# Substitutions in a minibinder against an SDR family oxidoreductase

The target was an SDR family NAD(P)-dependent oxidoreductase from Sphingobacteriaceae.

Target sequence: MKNPEIHKIAVIGCGWLGFPLAVNLIKNGYYVKGSTTSKEKITRLSAHHIDPFLVQLNPNYEGDDAQLFLDVELLIINIPPGRSSVSVTNYQQKIENLIIEISKSPIKKLIFISSTSVYKEINDKVNEATLALDNSEAALRMLDAENTLKSIKNVDTSIIRMAGLIGPDRHPGRFFAGRENIPNGLSPVNLIHLDDCIGLIEYVIENNFWGETFNGAAPSHPKKTDFYDLASQKLYNKSAKFINEKGDFKIVDSSKIIAKGYEFKHPDLMEWLLQTPQN

Starting binder sequence: MRKFYLVKDEISGYFNVLASDSDDDDDIDVDDLDLSGFTYVRRMTIKEVLKLKDEDPGLLILDADSVFRR

Co-folded model of the target and the binder:
Amino acid sequence: MKNPEIHKIAVIGCGWLGFPLAVNLIKNGYYVKGSTTSKEKITRLSAHHIDPFLVQLNPNYEGDDAQLFLDVELLIINIPPGRSSVSVTNYQQKIENLIIEISKSPIKKLIFISSTSVYKEINDKVNEATLALDNSEAALRMLDAENTLKSIKNVDTSIIRMAGLIGPDRHPGRFFAGRENIPNGLSPVNLIHLDDCIGLIEYVIENNFWGETFNGAAPSHPKKTDFYDLASQKLYNKSAKFINEKGDFKIVDSSKIIAKGYEFKHPDLMEWLLQTPQN
Amino acid sequence: MRKFYLVKDEISGYFNVLASDSDDDDDIDVDDLDLSGFTYVRRMTIKEVLKLKDEDPGLLILDADSVFRR
Repeated sequence: MKNPEIHKIAVIGCGWLGFPLAVNLIKNGYYVKGSTTSKEKITRLSAHHIDPFLVQLNPNYEGDDAQLFLDVELLIINIPPGRSSVSVTNYQQKIENLIIEISKSPIKKLIFISSTSVYKEINDKVNEATLALDNSEAALRMLDAENTLKSIKNVDTSIIRMAGLIGPDRHPGRFFAGRENIPNGLSPVNLIHLDDCIGLIEYVIENNFWGETFNGAAPSHPKKTDFYDLASQKLYNKSAKFINEKGDFKIVDSSKIIAKGYEFKHPDLMEWLLQTPQN
Repeated sequence: MRKFYLVKDEISGYFNVLASDSDDDDDIDVDDLDLSGFTYVRRMTIKEVLKLKDEDPGLLILDADSVFRR
């Protein structure tokens, strides 16, 4: 359901999540600007009615005119940290340089796609009020980005901490197929399907949940051994053999968004695996 | 000649190999890898791939085109 106060949305990072998100936002009646780092993808974005912009953060903002791209009410930031040592050390600078451009724009609302990896494994449920945050370099980098984006004056920044992403072209049978002696087989999974990633983001927009942090994780947490062995059998006809032990774990709790009325499309991950012959 | 790329799955942390039949000089698109849930590690020779497969029988060797269809 379109939010009548939002007309134009920019999505930076139109990849596995960002592209289908942009497509669904258009179906809901928004004008959507989408970024890509590749000229080859400009035509694909246009073909789906996404207004395409070449945007690169190296770490300075480069490509098409930032003030044309950011002439929107809402910016959705889906920028992964990258994988090279240079990309990893520059991530905070990329965020800071993007903020410089945001400060020159009419943007009043942000959604930042973060990760549940920020939570420490305390062998219990973790929620958005949990103080036990992880201190790995990756977690600290993500938390720094969250805090920097939340500090922007006159902009309401919402944070969505996504659990492990699954869905089309990221089927969970890929993760552990054919492996043996995999640790922590009795530990719970924390995953979210692409449909719920999109649905959660749309729900935040539709209901004006600005300035808040939400977990995005399916409310089911099957044991790794049960879930990944089944997934591996379905995708590759291979086993995933776990050690029957429960290491350090967490259970990511999405009760906050559920209490606000969000209904997961794939709440039962085992049921999803059993019913869906997805590629 | 086929190109091989060592990658790490973001969920499992295990290594996989992506194989590309492309004959061009272009390397794999790192942004497409990141968006597909892989971290790029390095290029590999076929000799290195075969050695790694012997050491790790669970190693997946995936077609890069299949990974990037979306």

Every structure and binding outcome here came from computational prediction rather than measurement.

## 1. D9N

In the binder's first strand, D9 formed a salt bridge with target R174 and rested against target F175. Under D9N, predicted affinity for the target fell sharply, and the starting sequence remained the working design.

The mutant could not be placed reliably on the target. Asparagine is about the size of aspartate but neutral, which suggested that negative charge mattered here.

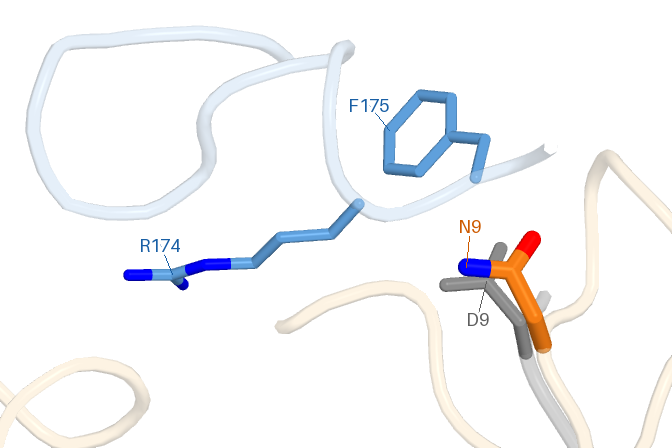
D9N beside target R174 and F175, with the old side chain in gray, the new one in orange and target residues in blue. These views use one predicted model apiece and draw its polar contacts as dashes; the text follows the consensus of the predictions, so the two can differ.

## 2. L62F

Binder L62, in the fourth strand, lay against target R174. With L62F, the modelled association seemed to hold, and leucine was retained.

Phenylalanine leaned on the same arginine. Either hydrophobic side chain could probably cover the nonpolar part of R174, with little to gain from extra bulk.

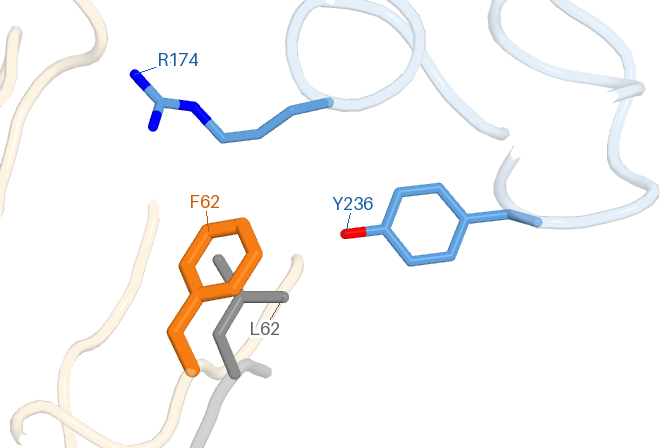
L62F with target R174 and Y236.

## 3. Y40L

Y40, in the binder's third strand, had no consistent contact with the target. Following Y40L, the binder was predicted to bind more weakly, so tyrosine stayed.

No dependable bound arrangement emerged, and the contacts did not explain the loss. The aromatic ring may have helped support the binder's own fold.

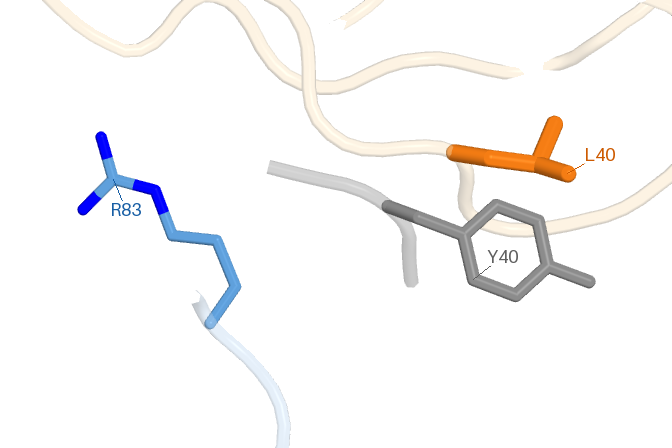
Y40L with target R83.

## 4. Y14D

Binder Y14, in the second strand, packed against target F176 and R179. The binder bearing Y14D was predicted to engage the target far less tightly than the working design, and was set aside.

Its position on the target was uncertain. A tyrosine ring offers a broad surface to both phenylalanine and arginine, which a short, charged aspartate probably could not replace.

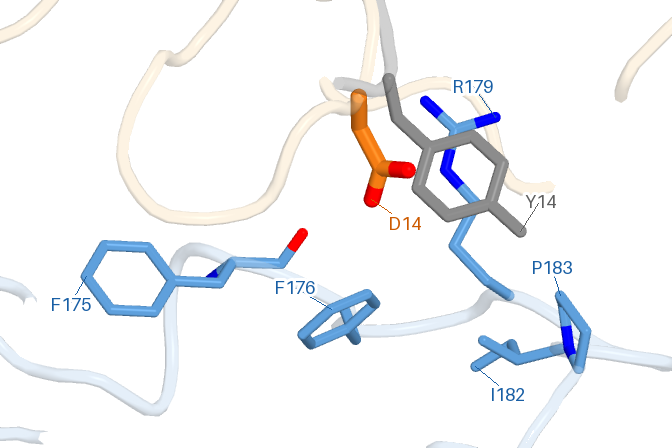
Y14D laid onto the earlier design's pose, with target F175, F176, R179, I182 and P183.

## 5. G58A

G58, in a binder loop, only grazed target A177, G178 and R179. Under G58A, computed affinity went up, and this mutant became the working design.

Alanine settled against target G178 and R179. Elsewhere, binder D29 gained a salt bridge to target K41, while binder F15 lost its backbone hydrogen bond to target R179. The added methyl group probably filled a small gap, and may also have stiffened the loop.

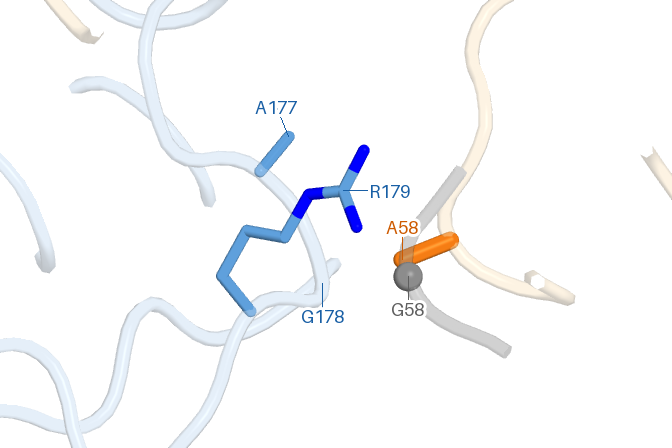
G58A with target A177, G178 and R179.

## 6. S12I

The binder's loop residue S12 hydrogen-bonded to the backbone of target F175 and touched both F175 and F176. With S12I, the predicted association seemed to deteriorate severely, and serine was kept.

The mutant had no convincing placement. Isoleucine removes the hydroxyl and adds a bulky branch, so a lost hydrogen bond, crowding or both could have been responsible.

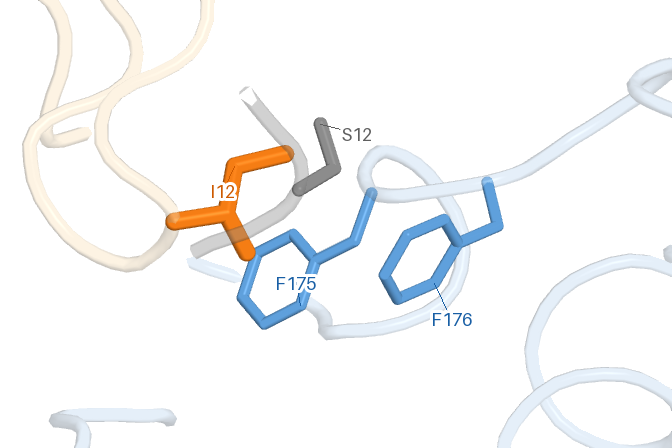
S12I with target F175 and F176.

## 7. I11L

In the same binder loop, I11 rested on target F175. Following I11L, modelled binding was weaker, and the working design was unchanged.

Leucine reached both F175 and F176 on the target, so the contacts alone did not account for the decline. Isoleucine branches closer to the backbone and may have held the loop in a more suitable shape.

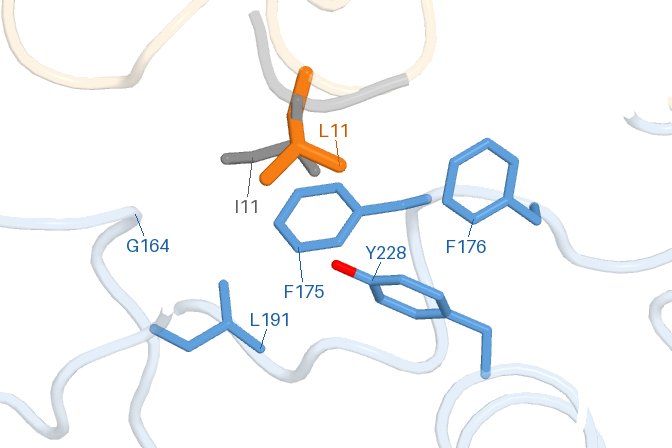
I11L with target G164, F175, F176, L191 and Y228.

## 8. F15D

F15, in the binder's second strand, now made only glancing contact with target R179. The binder bearing F15D was expected to engage the target about as tightly as the working design, and was not carried forward.

The backbone of D15 hydrogen-bonded to target R179. However, binder D29 lost its salt bridge to target K41, and binder D24 came near the similarly charged target E40. These effects may have cancelled, or this side chain may simply have mattered little to the interface.

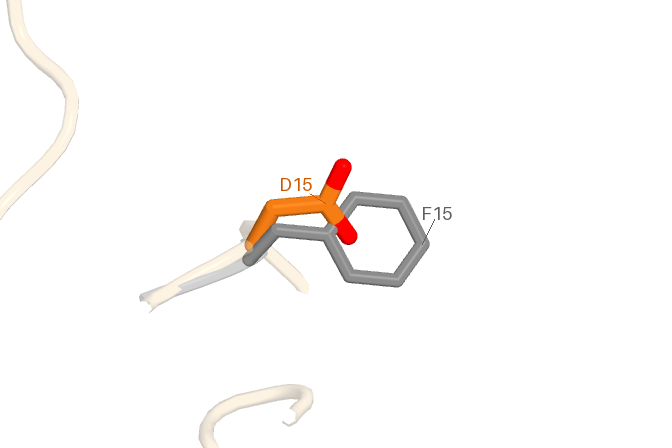
F15D, with no target residue close enough to be drawn.

## 9. D32G

In the binder's first helix, D32 formed a salt bridge with target K41. Under D32G, predicted affinity went down, so aspartate remained.

The binder shifted on the target, leaving glycine just brushing target T37. Binder D29 lost its hydrogen bond to T37 and its own bridge to K41. New hydrogen bonds joined binder D34 to the backbone of target W16 and the backbone of binder S36 to target R174, and binder D26 no longer lay near the like charge of target E40. These gains apparently did not offset losing both bridges to the lysine. Glycine may also have loosened the helix.

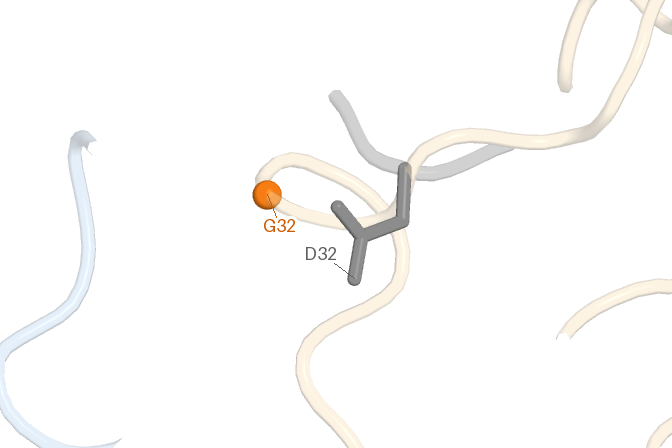
D32G with the old binder laid onto the new pose and no target residue near enough to be drawn.

## 10. D9E

Binder D9 still paired with target R174 and lay against target F175. With D9E, the computed association seemed to improve, and the substitution joined G58A in the working design.

Glutamate kept the contact with F175 but lost the salt bridge, so the contacts offered no clear reason for the gain. Taken with D9N, this suggested that negative charge near R174 mattered more than one particular bridge. The longer side chain may also have fitted F175 better.

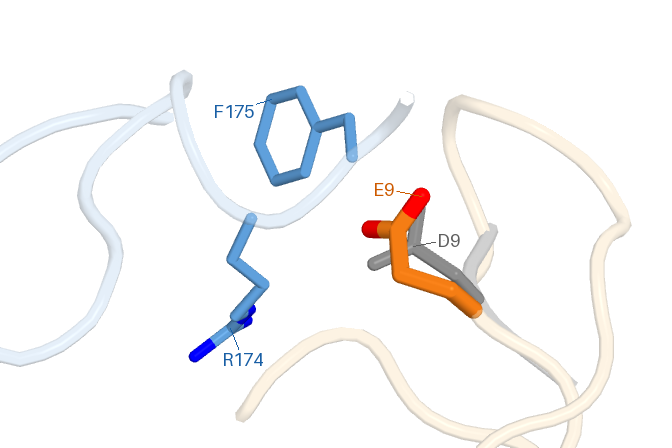
D9E with target R174 and F175.

## 11. D34E

D34, in the binder's first helix, touched target P80 and formed a salt bridge with target R83. Following D34E, the binder was predicted to bind more strongly, and this substitution was also carried forward.

Glutamate traded those contacts for hydrogen bonds to the backbone of target G82, R83 and S84 and to the side chains of target S84 and S87. It also lay against G82 and R83, with its own backbone bonded to R83. Nearby, binder V30 gained contact with target V86. The extra methylene probably let the carboxylate reach a loop rich in hydrogen-bond donors.

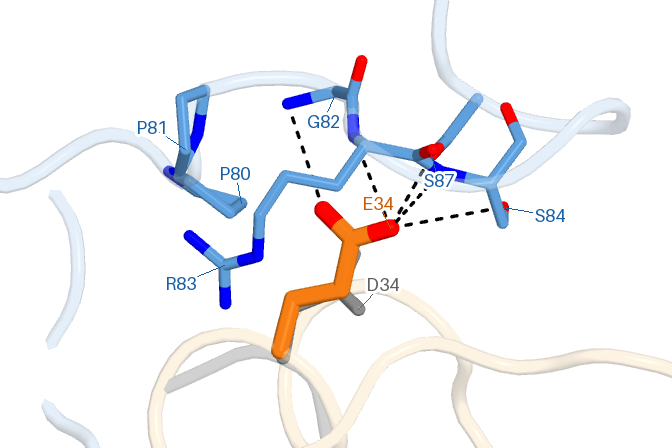
D34E with target P80, P81, G82, R83, S84 and S87.

## 12. N16Q

Binder N16, in the second strand, made no lasting contact with the target. In the prediction, the binder bearing N16Q engaged the target about as tightly as the working design, which kept its asparagine.

Glutamine formed a hydrogen bond to the backbone of target R174, while binder V30 lost touch with target V86. The new bond may have offered little over bonding to water, or been balanced by the lost packing.

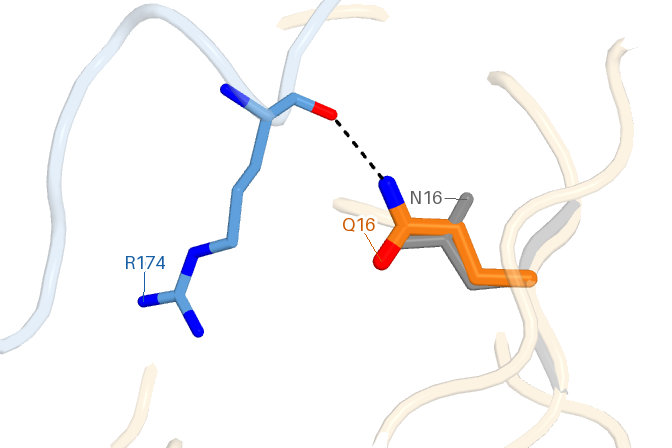
N16Q with target R174.

## 13. Y14E

The binder's Y14 still lay against target F176 and R179. Under Y14E, predicted affinity dropped steeply, and tyrosine was retained.

Glutamate touched R179 and formed a salt bridge with it, but no longer contacted F176. Binder V30 and D31 lost their packing against target V86 and P80, respectively, and binder E34 lost its bond to the backbone of target S84. The backbone of binder S36 gained a hydrogen bond to target R174. Both acidic replacements had now fared badly, suggesting that charge pairing could not stand in for aromatic packing here.

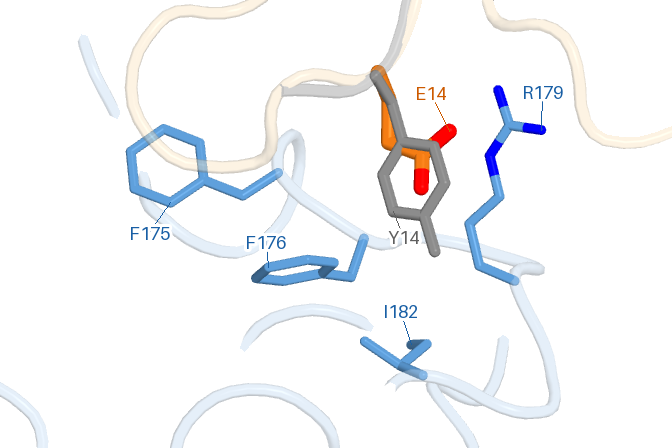
Y14E with target F175, F176, R179 and I182.

## 14. V67K

V67, in the binder's third helix, scarcely reached target R174. With V67K, the modelled association seemed largely unchanged, and valine stayed.

Lysine put a positive charge near R174. Binder E9 gained a salt bridge to that arginine, while binder R70 lost its bridge to target D169 and binder V30 lost contact with target V86. The favorable and unfavorable changes may have roughly balanced.

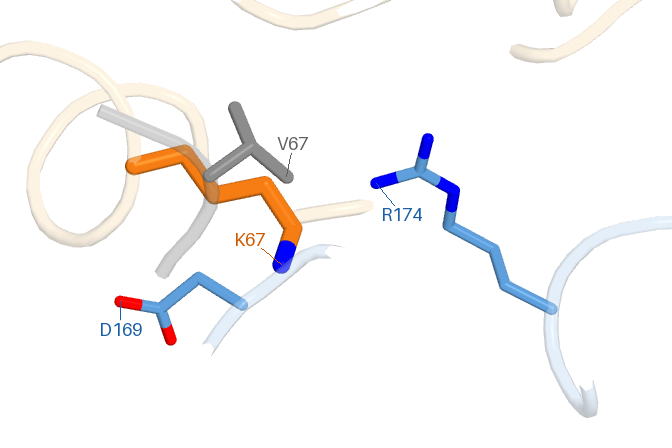
V67K with target D169 and R174.

## The final design and what the target favored

The best design combined G58A, D9E and D34E, and was predicted to bind far better than the starting sequence, with a confidently modelled interface.

Final binder sequence: MRKFYLVKEEISGYFNVLASDSDDDDDIDVDDLELSGFTYVRRMTIKEVLKLKDEDPALLILDADSVFRR

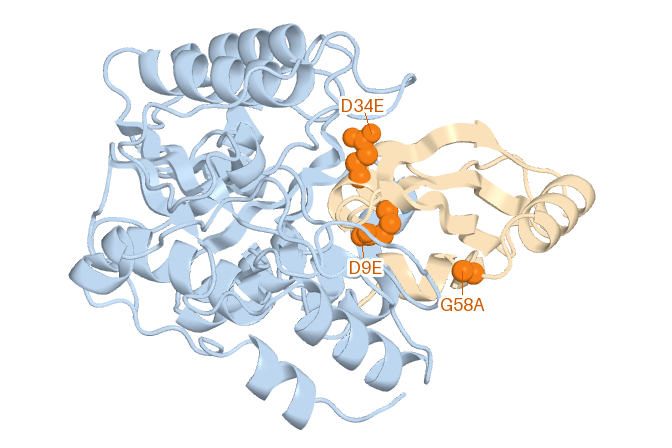
The whole final complex, with the target in pale blue, the binder in pale orange and the side chains changed by D9E, D34E and G58A as orange spheres.

Along the target's R174 to R179 stretch, the predictions favored a binder with glutamate at position 9, isoleucine at 11, a small hydrogen-bonding serine at 12, aromatic tyrosine at 14 and alanine at 58. In the binder's first helix, they favored aspartate at 32 to pair with target K41, and glutamate at 34 to reach the target loop from G82 to S87. Binder Y40, which touched target V86 in the final complex, was preferred over leucine. Binder positions 15, 16, 62 and 67 each tolerated the one substitution tried, without clear benefit.

The changes to avoid most, by these predictions, were neutralizing binder position 9, putting a bulky hydrophobic residue at 12 and replacing the ring at 14 with an acid. Leucine at 11 and glycine at 32 were also disfavored.